The target is the recombinase NinB, or possibly one domain of it, and the binder is a nanobody of 117 residues.

Target sequence: MAEHLKVKDMIVLKWNLTKDNLANLTTKLRSLDWTKHWRVTVVESKANRSLEQNLRLWELYTSIGNHLGIEKDKIHDLMGYKFLRYQTEIAGMPVELVKSTTKLDTQAMSEYQHQVEIWAQTMGWEWDL

Starting nanobody: QVQLAESGGGLVQPGGSLRLSCSASGGISGFYYFGWYRQAPGKQRELVASILELFGPSTNYADSVKGRFTISRDNVEKRVYLEMNNLKPEDTAVYYCNAMDFEDAYWGQGTQVTVSS

In silico complex, binder last:
Amino acid sequence: MAEHLKVKDMIVLKWNLTKDNLANLTTKLRSLDWTKHWRVTVVESKANRSLEQNLRLWELYTSIGNHLGIEKDKIHDLMGYKFLRYQTEIAGMPVELVKSTTKLDTQAMSEYQHQVEIWAQTMGWEWDL
Amino acid sequence: QVQLAESGGGLVQPGGSLRLSCSASGGISGFYYFGWYRQAPGKQRELVASILELFGPSTNYADSVKGRFTISRDNVEKRVYLEMNNLKPEDTAVYYCNAMDFEDAYWGQGTQVTVSS
């Protein structure tokens, strides 16, 4: 499914092209403002969902941080502390650690991002656009 | 159970000053974040200022209030303040206190600030 990405000084169309959605892409391209010049870039998609999820995660942190007035790195620390804490033992002593987001598999990352979004919505946050 | 209460709003002339105060029914020691938000009629609620007490304490301000507003936290008086100086008509809004502990987030009922000549 297509994502319509908006960056600070431009609008970017991003499309995960398949044989089944080619006609939909064509329709979308026809709707552009043809008084402007457009560049289209096509690259082979490599199936690396962890990279895509990580980019999405940092977009999420940035968006929430803008809403709350907190820098994205501190949002990362706060969300990890809130949702990724776990108890373990080191040399027989109980300790609490925070799991690194880099250690989450695809399913765990999706669940984590969902938890963060739900929590942020209780704070009045929503995706911009 | 936790209840936040804002006070200090009112009517003031342009160029004037107000100090908003936010308190919590059980005190503020359990909160690591406070934010002041405002909502003018017909507009979306927006962040005005925030103070974070974790991961290196920090404050943040909306561009429209930088240099005029100051957020602060006083653990002795158990209050969070928004000091608003050089007020302008566009600062007219209901101002809300927001606080977070590790369990939940809380909002106050709001206090009206009106800047009018």

Residues are numbered sequentially along each chain, not by an antibody scheme. The target site is mostly helical, with hydrophobic Leu68, Leu78, Trp119 and Met123 alongside Lys74, Asp77, Tyr81 and Lys82, and a loop contributing Gly69 and Ile70. All structures and binding effects here are computed, not measured, and may be mistaken.

Each candidate mutates the template, the best nanobody so far, and replaces it only by outperforming it.

What does Ser58Thr do in the binder's CDR2 loop?

Result: The candidate scores below the template. Serine hydrogen-bonds to the target's Lys74, whereas threonine only grazes it. The added methyl group may misalign the hydroxyl, and a new bond from binder Asn60 to the target's Gly69 backbone does not compensate.

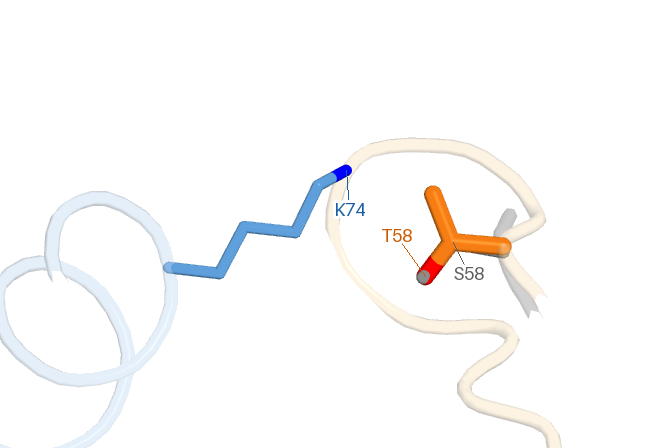
Ser58Thr beside target Lys74, with the old side chain gray, the new one orange and target residues blue. In every panel, a dashed line is a polar contact in that particular model; the text follows the consensus of the predictions, so the two can differ.

Can flexible methionine replace a CDR2 ring, as in Phe55Met?

Result: Predicted binding is weaker. Phenylalanine lies across the target's Lys74, Asp77 and Leu78, while methionine holds only Asp77. Binder Leu54 reaches Leu78 instead, but Gly56 loses its backbone bond to Lys74. A broad ring probably covers this helix face better.

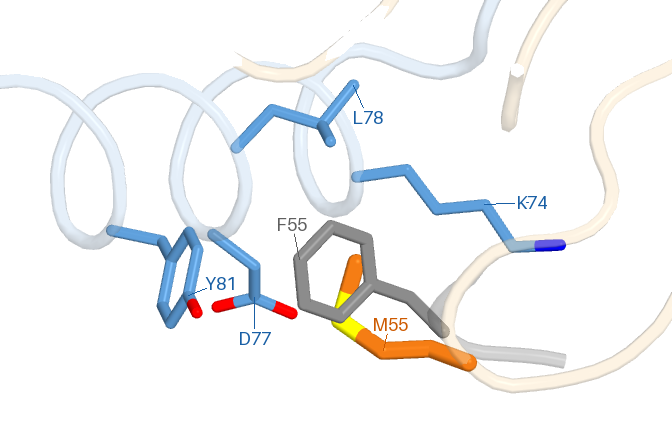
Phe55Met with target Lys74, Asp77, Leu78 and Tyr81.

How do Tyr33His, Pro57Ala, Ser58Lys and Glu103Tyr fare together?

Result: The candidate scores far below the template, with no reliable bound structure. In the template, CDR1's Tyr33 bonds to the target's Leu68 backbone and rests against Leu68 and Ile70. Histidine may be too short for this, and Lys58 might repel target Lys74, but neither effect is isolated.

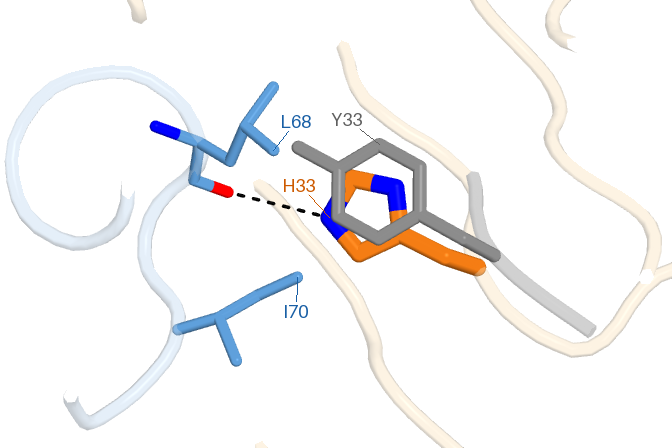
Tyr33His with target Leu68 and Ile70.

What if Tyr33His comes with Leu54Arg, Phe55Met and Pro57Gly?

Result: The predicted loss is large, and the binder's placement is uncertain. Leu54 and Pro57 hardly contact the target, but swapping proline for glycine could loosen CDR2 just as the Tyr33 and Phe55 contacts are disturbed.

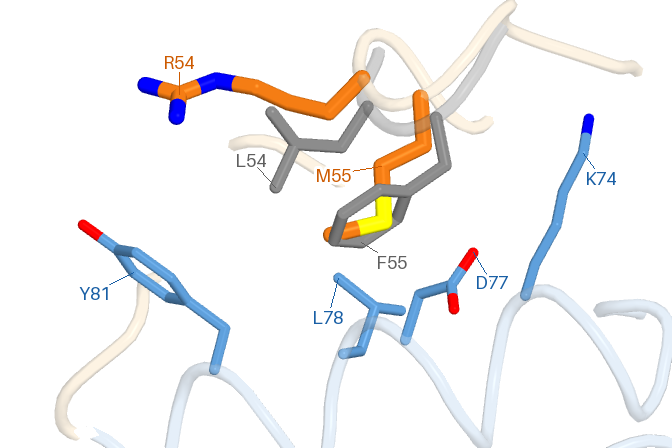
Phe55Met and Leu54Arg with target Lys74, Asp77, Leu78 and Tyr81.

Turning to CDR3, what comes of Met100Phe?

Result: The modelled interface improves, and this becomes the template. Phenylalanine keeps methionine's contacts with the target's Trp119 and Met123 and adds Lys82. Binder Tyr33 and Asn98 now meet Met123, and Tyr37 leans on target His67, though Tyr32 leaves Leu78. The rigid ring seems to fill this hydrophobic patch more fully.

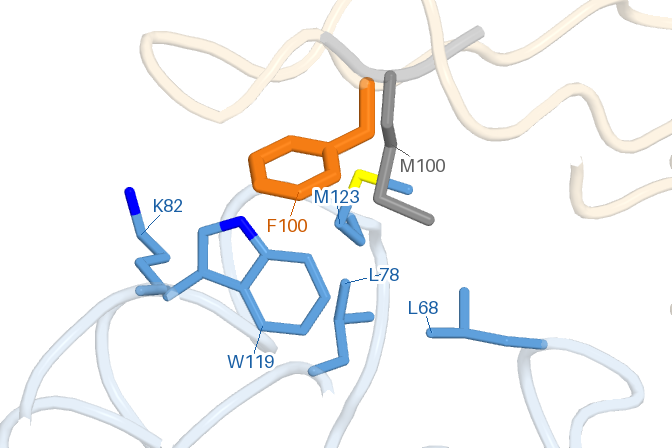
Met100Phe with target Leu68, Leu78, Lys82, Trp119 and Met123.

How does the interface respond to Tyr33Arg, Phe55Glu, Asn98Trp and Ala105Gly?

Result: The candidate badly underperforms in silico, and no dependable binding mode emerges. Charges replace rings that touched the target's Leu68, Ile70 and Leu78, while both CDR3 mutations alter residues against Met123. Any of these could contribute.

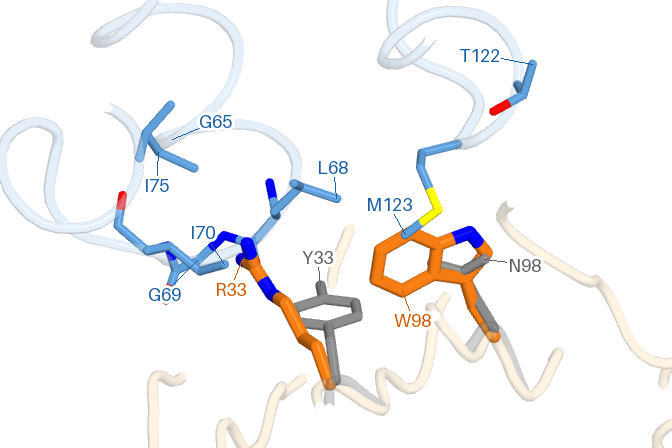
Tyr33Arg and Asn98Trp, overlaid on the template's pose, with target Leu68, Ile70 and Met123 among the residues drawn.

What about Tyr33Asp, Ser50Lys, Gly56Gln and Phe102Tyr?

Result: Predicted binding is much weaker, with no trustworthy arrangement of the complex. The original residues all make hydrogen bonds: Tyr33 and Ser50 to the target backbone around Leu68, Gly56 to target Lys74 and Phe102 to target Lys82. Added charge or bulk may disrupt these, though no single cause can be identified.

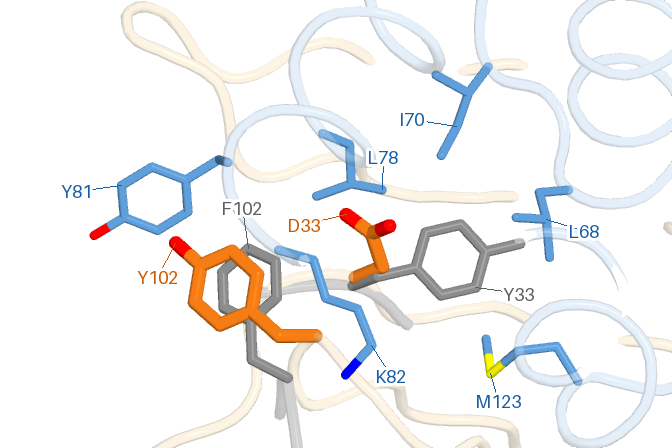
Phe102Tyr and Tyr33Asp, overlaid on the template's pose, with target Leu68, Ile70, Leu78, Tyr81, Lys82 and Met123.

Does Ser50Asn, one polar CDR2 residue for another, matter?

Result: The modelled interface deteriorates sharply. Asparagine keeps serine's bonds to the backbone of target Leu68 and Gly69. However, the binder loses the packing of Tyr37 against His67 and Leu47 against Leu68, plus the Gly56 bond to Lys74. The larger side chain may push its neighbors off the target.

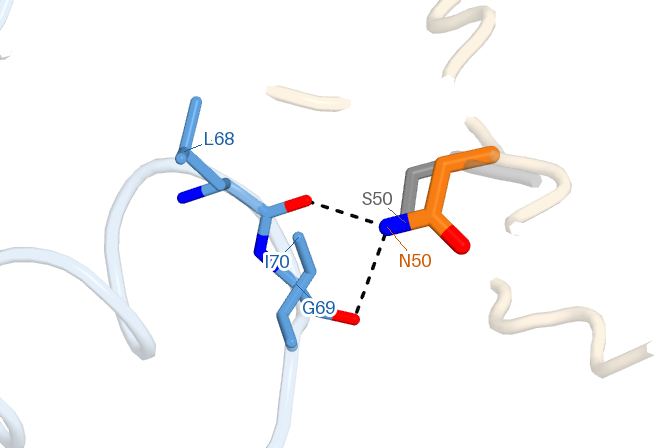
Ser50Asn with target Leu68, Gly69 and Ile70.

What happens when Asn98Asp changes charge in CDR3 while preserving shape?

Result: There is a large predicted loss. Both side chains touch the target's Met123, and the contacts shift too little to explain the drop: binder Phe100 leaves Lys82, and Asn60 bonds to Gly69. Burying a charge beside methionine is a plausible cost.

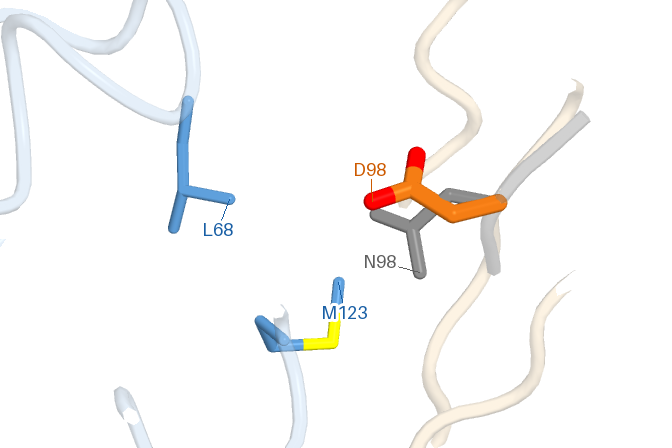
Asn98Asp with target Leu68 and Met123.

How does the pair Leu52Phe and Phe100Tyr perform?

Result: It scores above the template, and both mutations carry forward. In CDR2, Phe52 retains leucine's contacts with target Ile70 and Lys74 and extends to Leu78. Tyr100 stays against Trp119 and Met123, touches Leu78 and hydrogen-bonds to Lys82 and Trp119. Either mutation, or both, could be responsible.

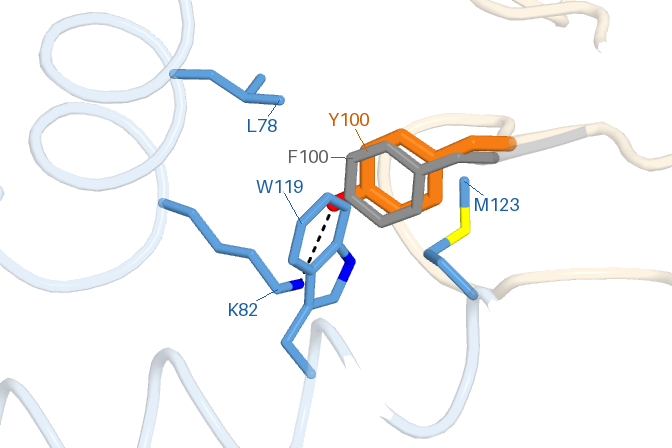
Phe100Tyr with target Leu78, Lys82, Trp119 and Met123.

What follows from Ser58Tyr with Phe102Val?

Result: The candidate falls far below the template, and its docking is unresolved. Tyrosine may be too bulky to reproduce serine's bond to target Lys74, while valine removes a ring lying against Leu78, Tyr81 and Lys82. Their effects cannot be separated.

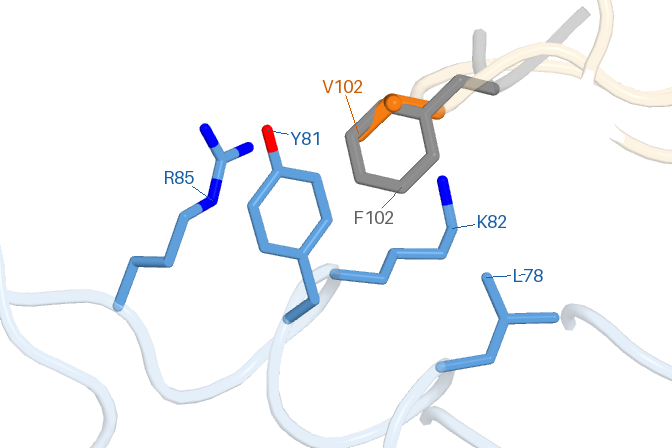
Phe102Val with target Leu78, Tyr81, Lys82 and Arg85.

Where do Glu53Lys, Tyr100Phe, Phe102Pro and Glu103Phe lead?

Result: They bring a predicted gain, and all enter the template. Phe100 gives up tyrosine's hydrogen bonds but still touches target Leu78, Trp119 and Met123. Pro102 keeps the backbone bond to Lys82 without the former ring's packing. Position 53 makes no lasting contact, and 103 only brushes Lys82, before and after. The contacts do not explain the gain; a stiffer CDR3 or altered charge might.

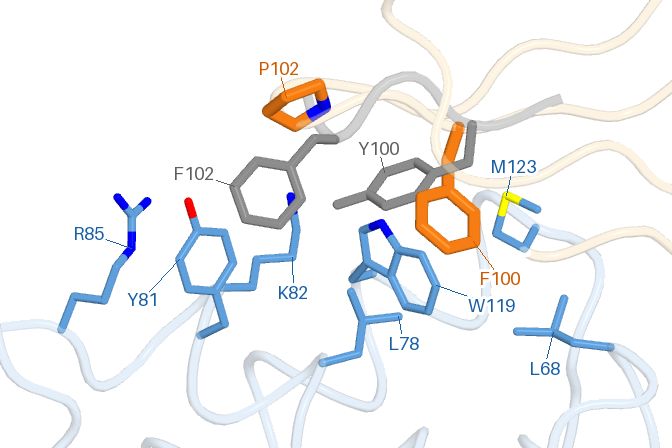
Tyr100Phe and Phe102Pro with target residues including Leu78, Tyr81, Lys82, Trp119 and Met123.

Can a branched side chain stand in for a ring, as in Phe52Ile?

Result: The candidate underperforms in silico. Isoleucine touches the same target residues, Ile70, Lys74 and Leu78, and binder Leu54 and Phe55 even add contacts. That leaves the loss unexplained, though the ring may fit more closely.

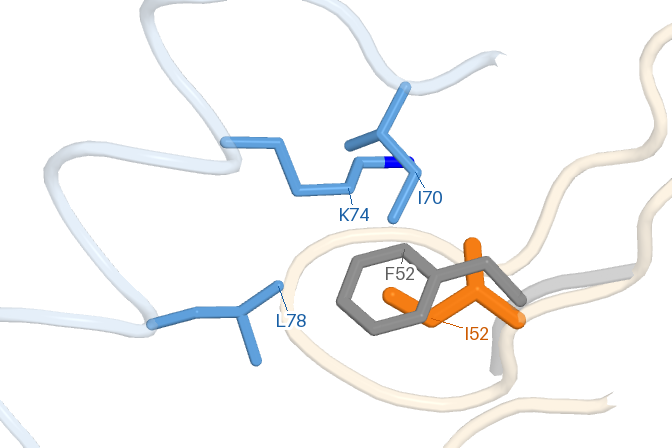
Phe52Ile with target Ile70, Lys74 and Leu78.

What does a positive charge, Phe52Arg, do there?

Result: Predicted binding weakens. Arginine forms a salt bridge with target Glu71 but abandons the ring's packing, and binder Phe55 and Gly56 lose their hold on Lys74. The ion pair apparently cannot repay those losses.

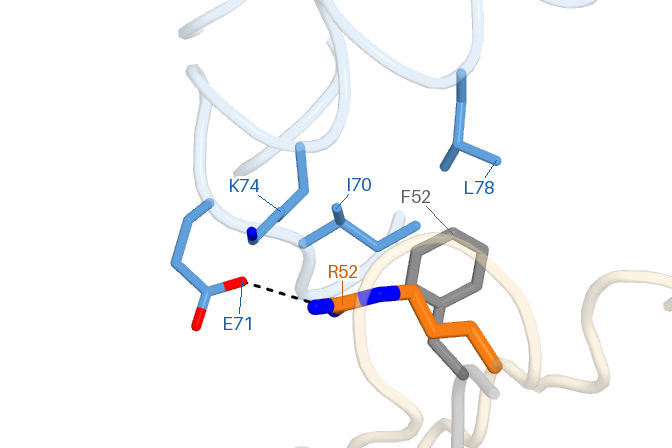
Phe52Arg with target Ile70, Glu71, Lys74 and Leu78.

How do Phe52Thr, Leu54Phe, Phe103Ile and Ala105Ser work in combination?

Result: The modelled interface deteriorates. Phe54 gains packing against target Asp77, Leu78 and Tyr81, Ser105 adds hydrogen bonds to Thr122, and Ile103 stays peripheral. But Thr52 retains only Ile70, and binder Phe55 loses its Leu78 contact and Lys74 bond. These CDR2 losses may outweigh the additions.

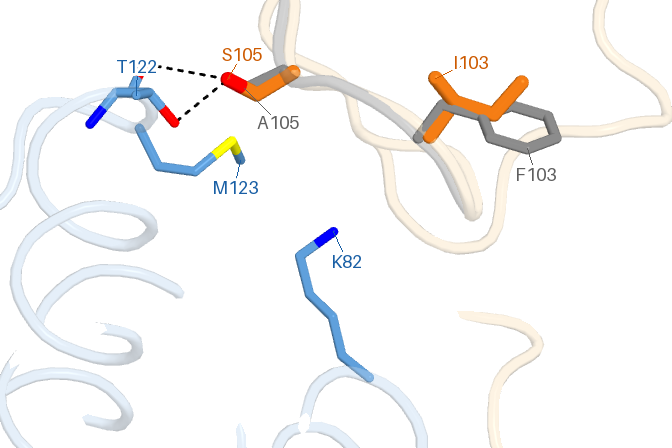
Ala105Ser and Phe103Ile with target Lys82, Thr122 and Met123.

What is the effect of Phe100Val with Ala105Gly in CDR3?

Result: The predicted loss is severe, and no convincing complex forms. Phe100 covered target Leu78, Trp119 and Met123, and Ala105 touched Thr122 and Met123. Shrinking both probably leaves this hydrophobic patch underfilled.

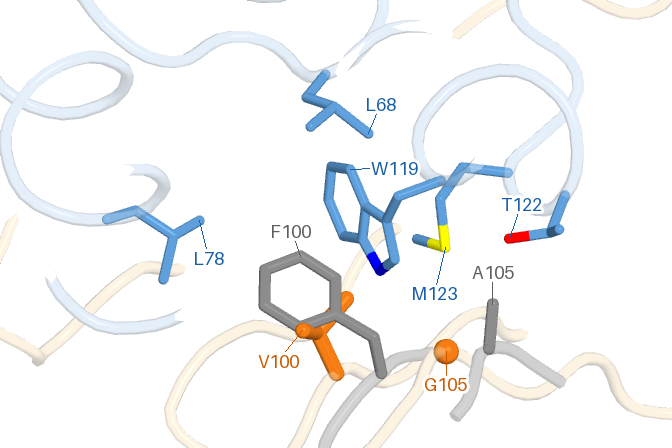
Phe100Val and Ala105Gly with target Leu68, Leu78, Trp119, Thr122 and Met123.

How does Phe52Leu fare alongside Asn98Ile?

Result: The pair scores well below the template. Each new residue keeps its predecessor's target partners, but binder Leu47 leaves Leu68, and Phe55 moves from Lys74 toward Tyr81. The binder may be seated differently, though neither mutation can be singled out.

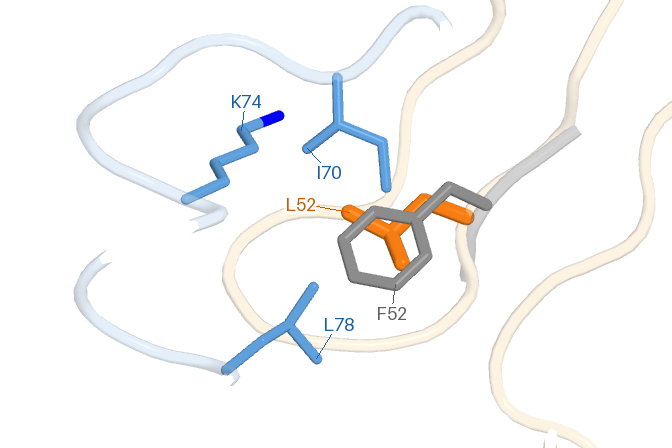
Phe52Leu with target Ile70, Lys74 and Leu78.

What does a small polar residue, Phe52Ser, offer?

Result: Predicted binding is weaker. Serine scarcely reaches target Ile70 and misses Lys74 and Leu78. Binder Phe55 and Gly56 lose their backbone bonds to Lys74, and Leu47 leaves Leu68, suggesting that the ring also helps seat its neighbors.

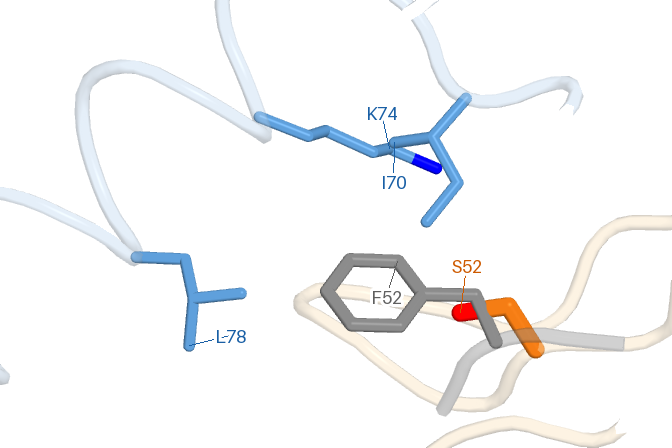
Phe52Ser with target Ile70, Lys74 and Leu78.

The best design overall carries Leu52Phe, Glu53Lys, Met100Phe, Phe102Pro and Glu103Phe. It scores far above the starting nanobody, and its interface is modelled with confidence.

Final nanobody: QVQLAESGGGLVQPGGSLRLSCSASGGISGFYYFGWYRQAPGKQRELVASIFKLFGPSTNYADSVKGRFTISRDNVEKRVYLEMNNLKPEDTAVYYCNAFDPFDAYWGQGTQVTVSS

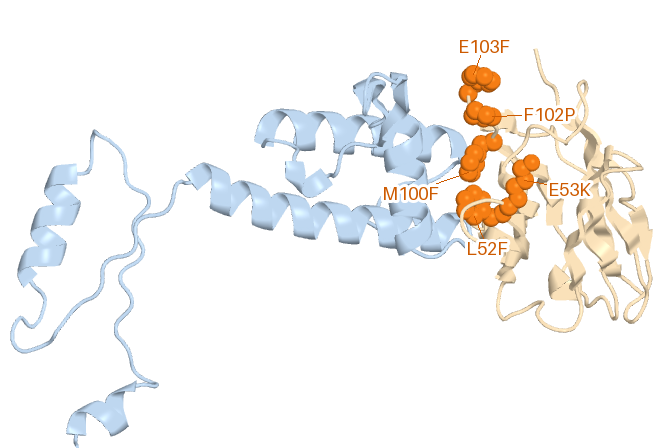
The final complex, with the target pale blue, the binder pale orange and side chains that differ from the start as orange spheres.

For this target, the predictions favor aromatic rings at binder position 100, against Leu78, Trp119 and Met123; at 52, against Ile70, Lys74 and Leu78; and at 55, across Lys74, Asp77 and Leu78. Around them, they favor a small Ser50 bonding to the target's Leu68 backbone, a neutral Asn98 beside Met123, and serine over threonine at 58.

The best model also retains binder Tyr33 at Leu68, Gly56 at Lys74, and Ala105 at Thr122 and Met123, although these were mutated only in groups. Framework Tyr37, Leu47 and Trp107 add contacts, and proline at 102 preserves the backbone bond to Lys82.

The predictions disfavor replacing the rings at 52 and 55, shrinking 100 and 105 together, enlarging 50 or placing a negative charge at 98. New hydrogen bonds or salt bridges are not expected to help when they cost the surrounding packing.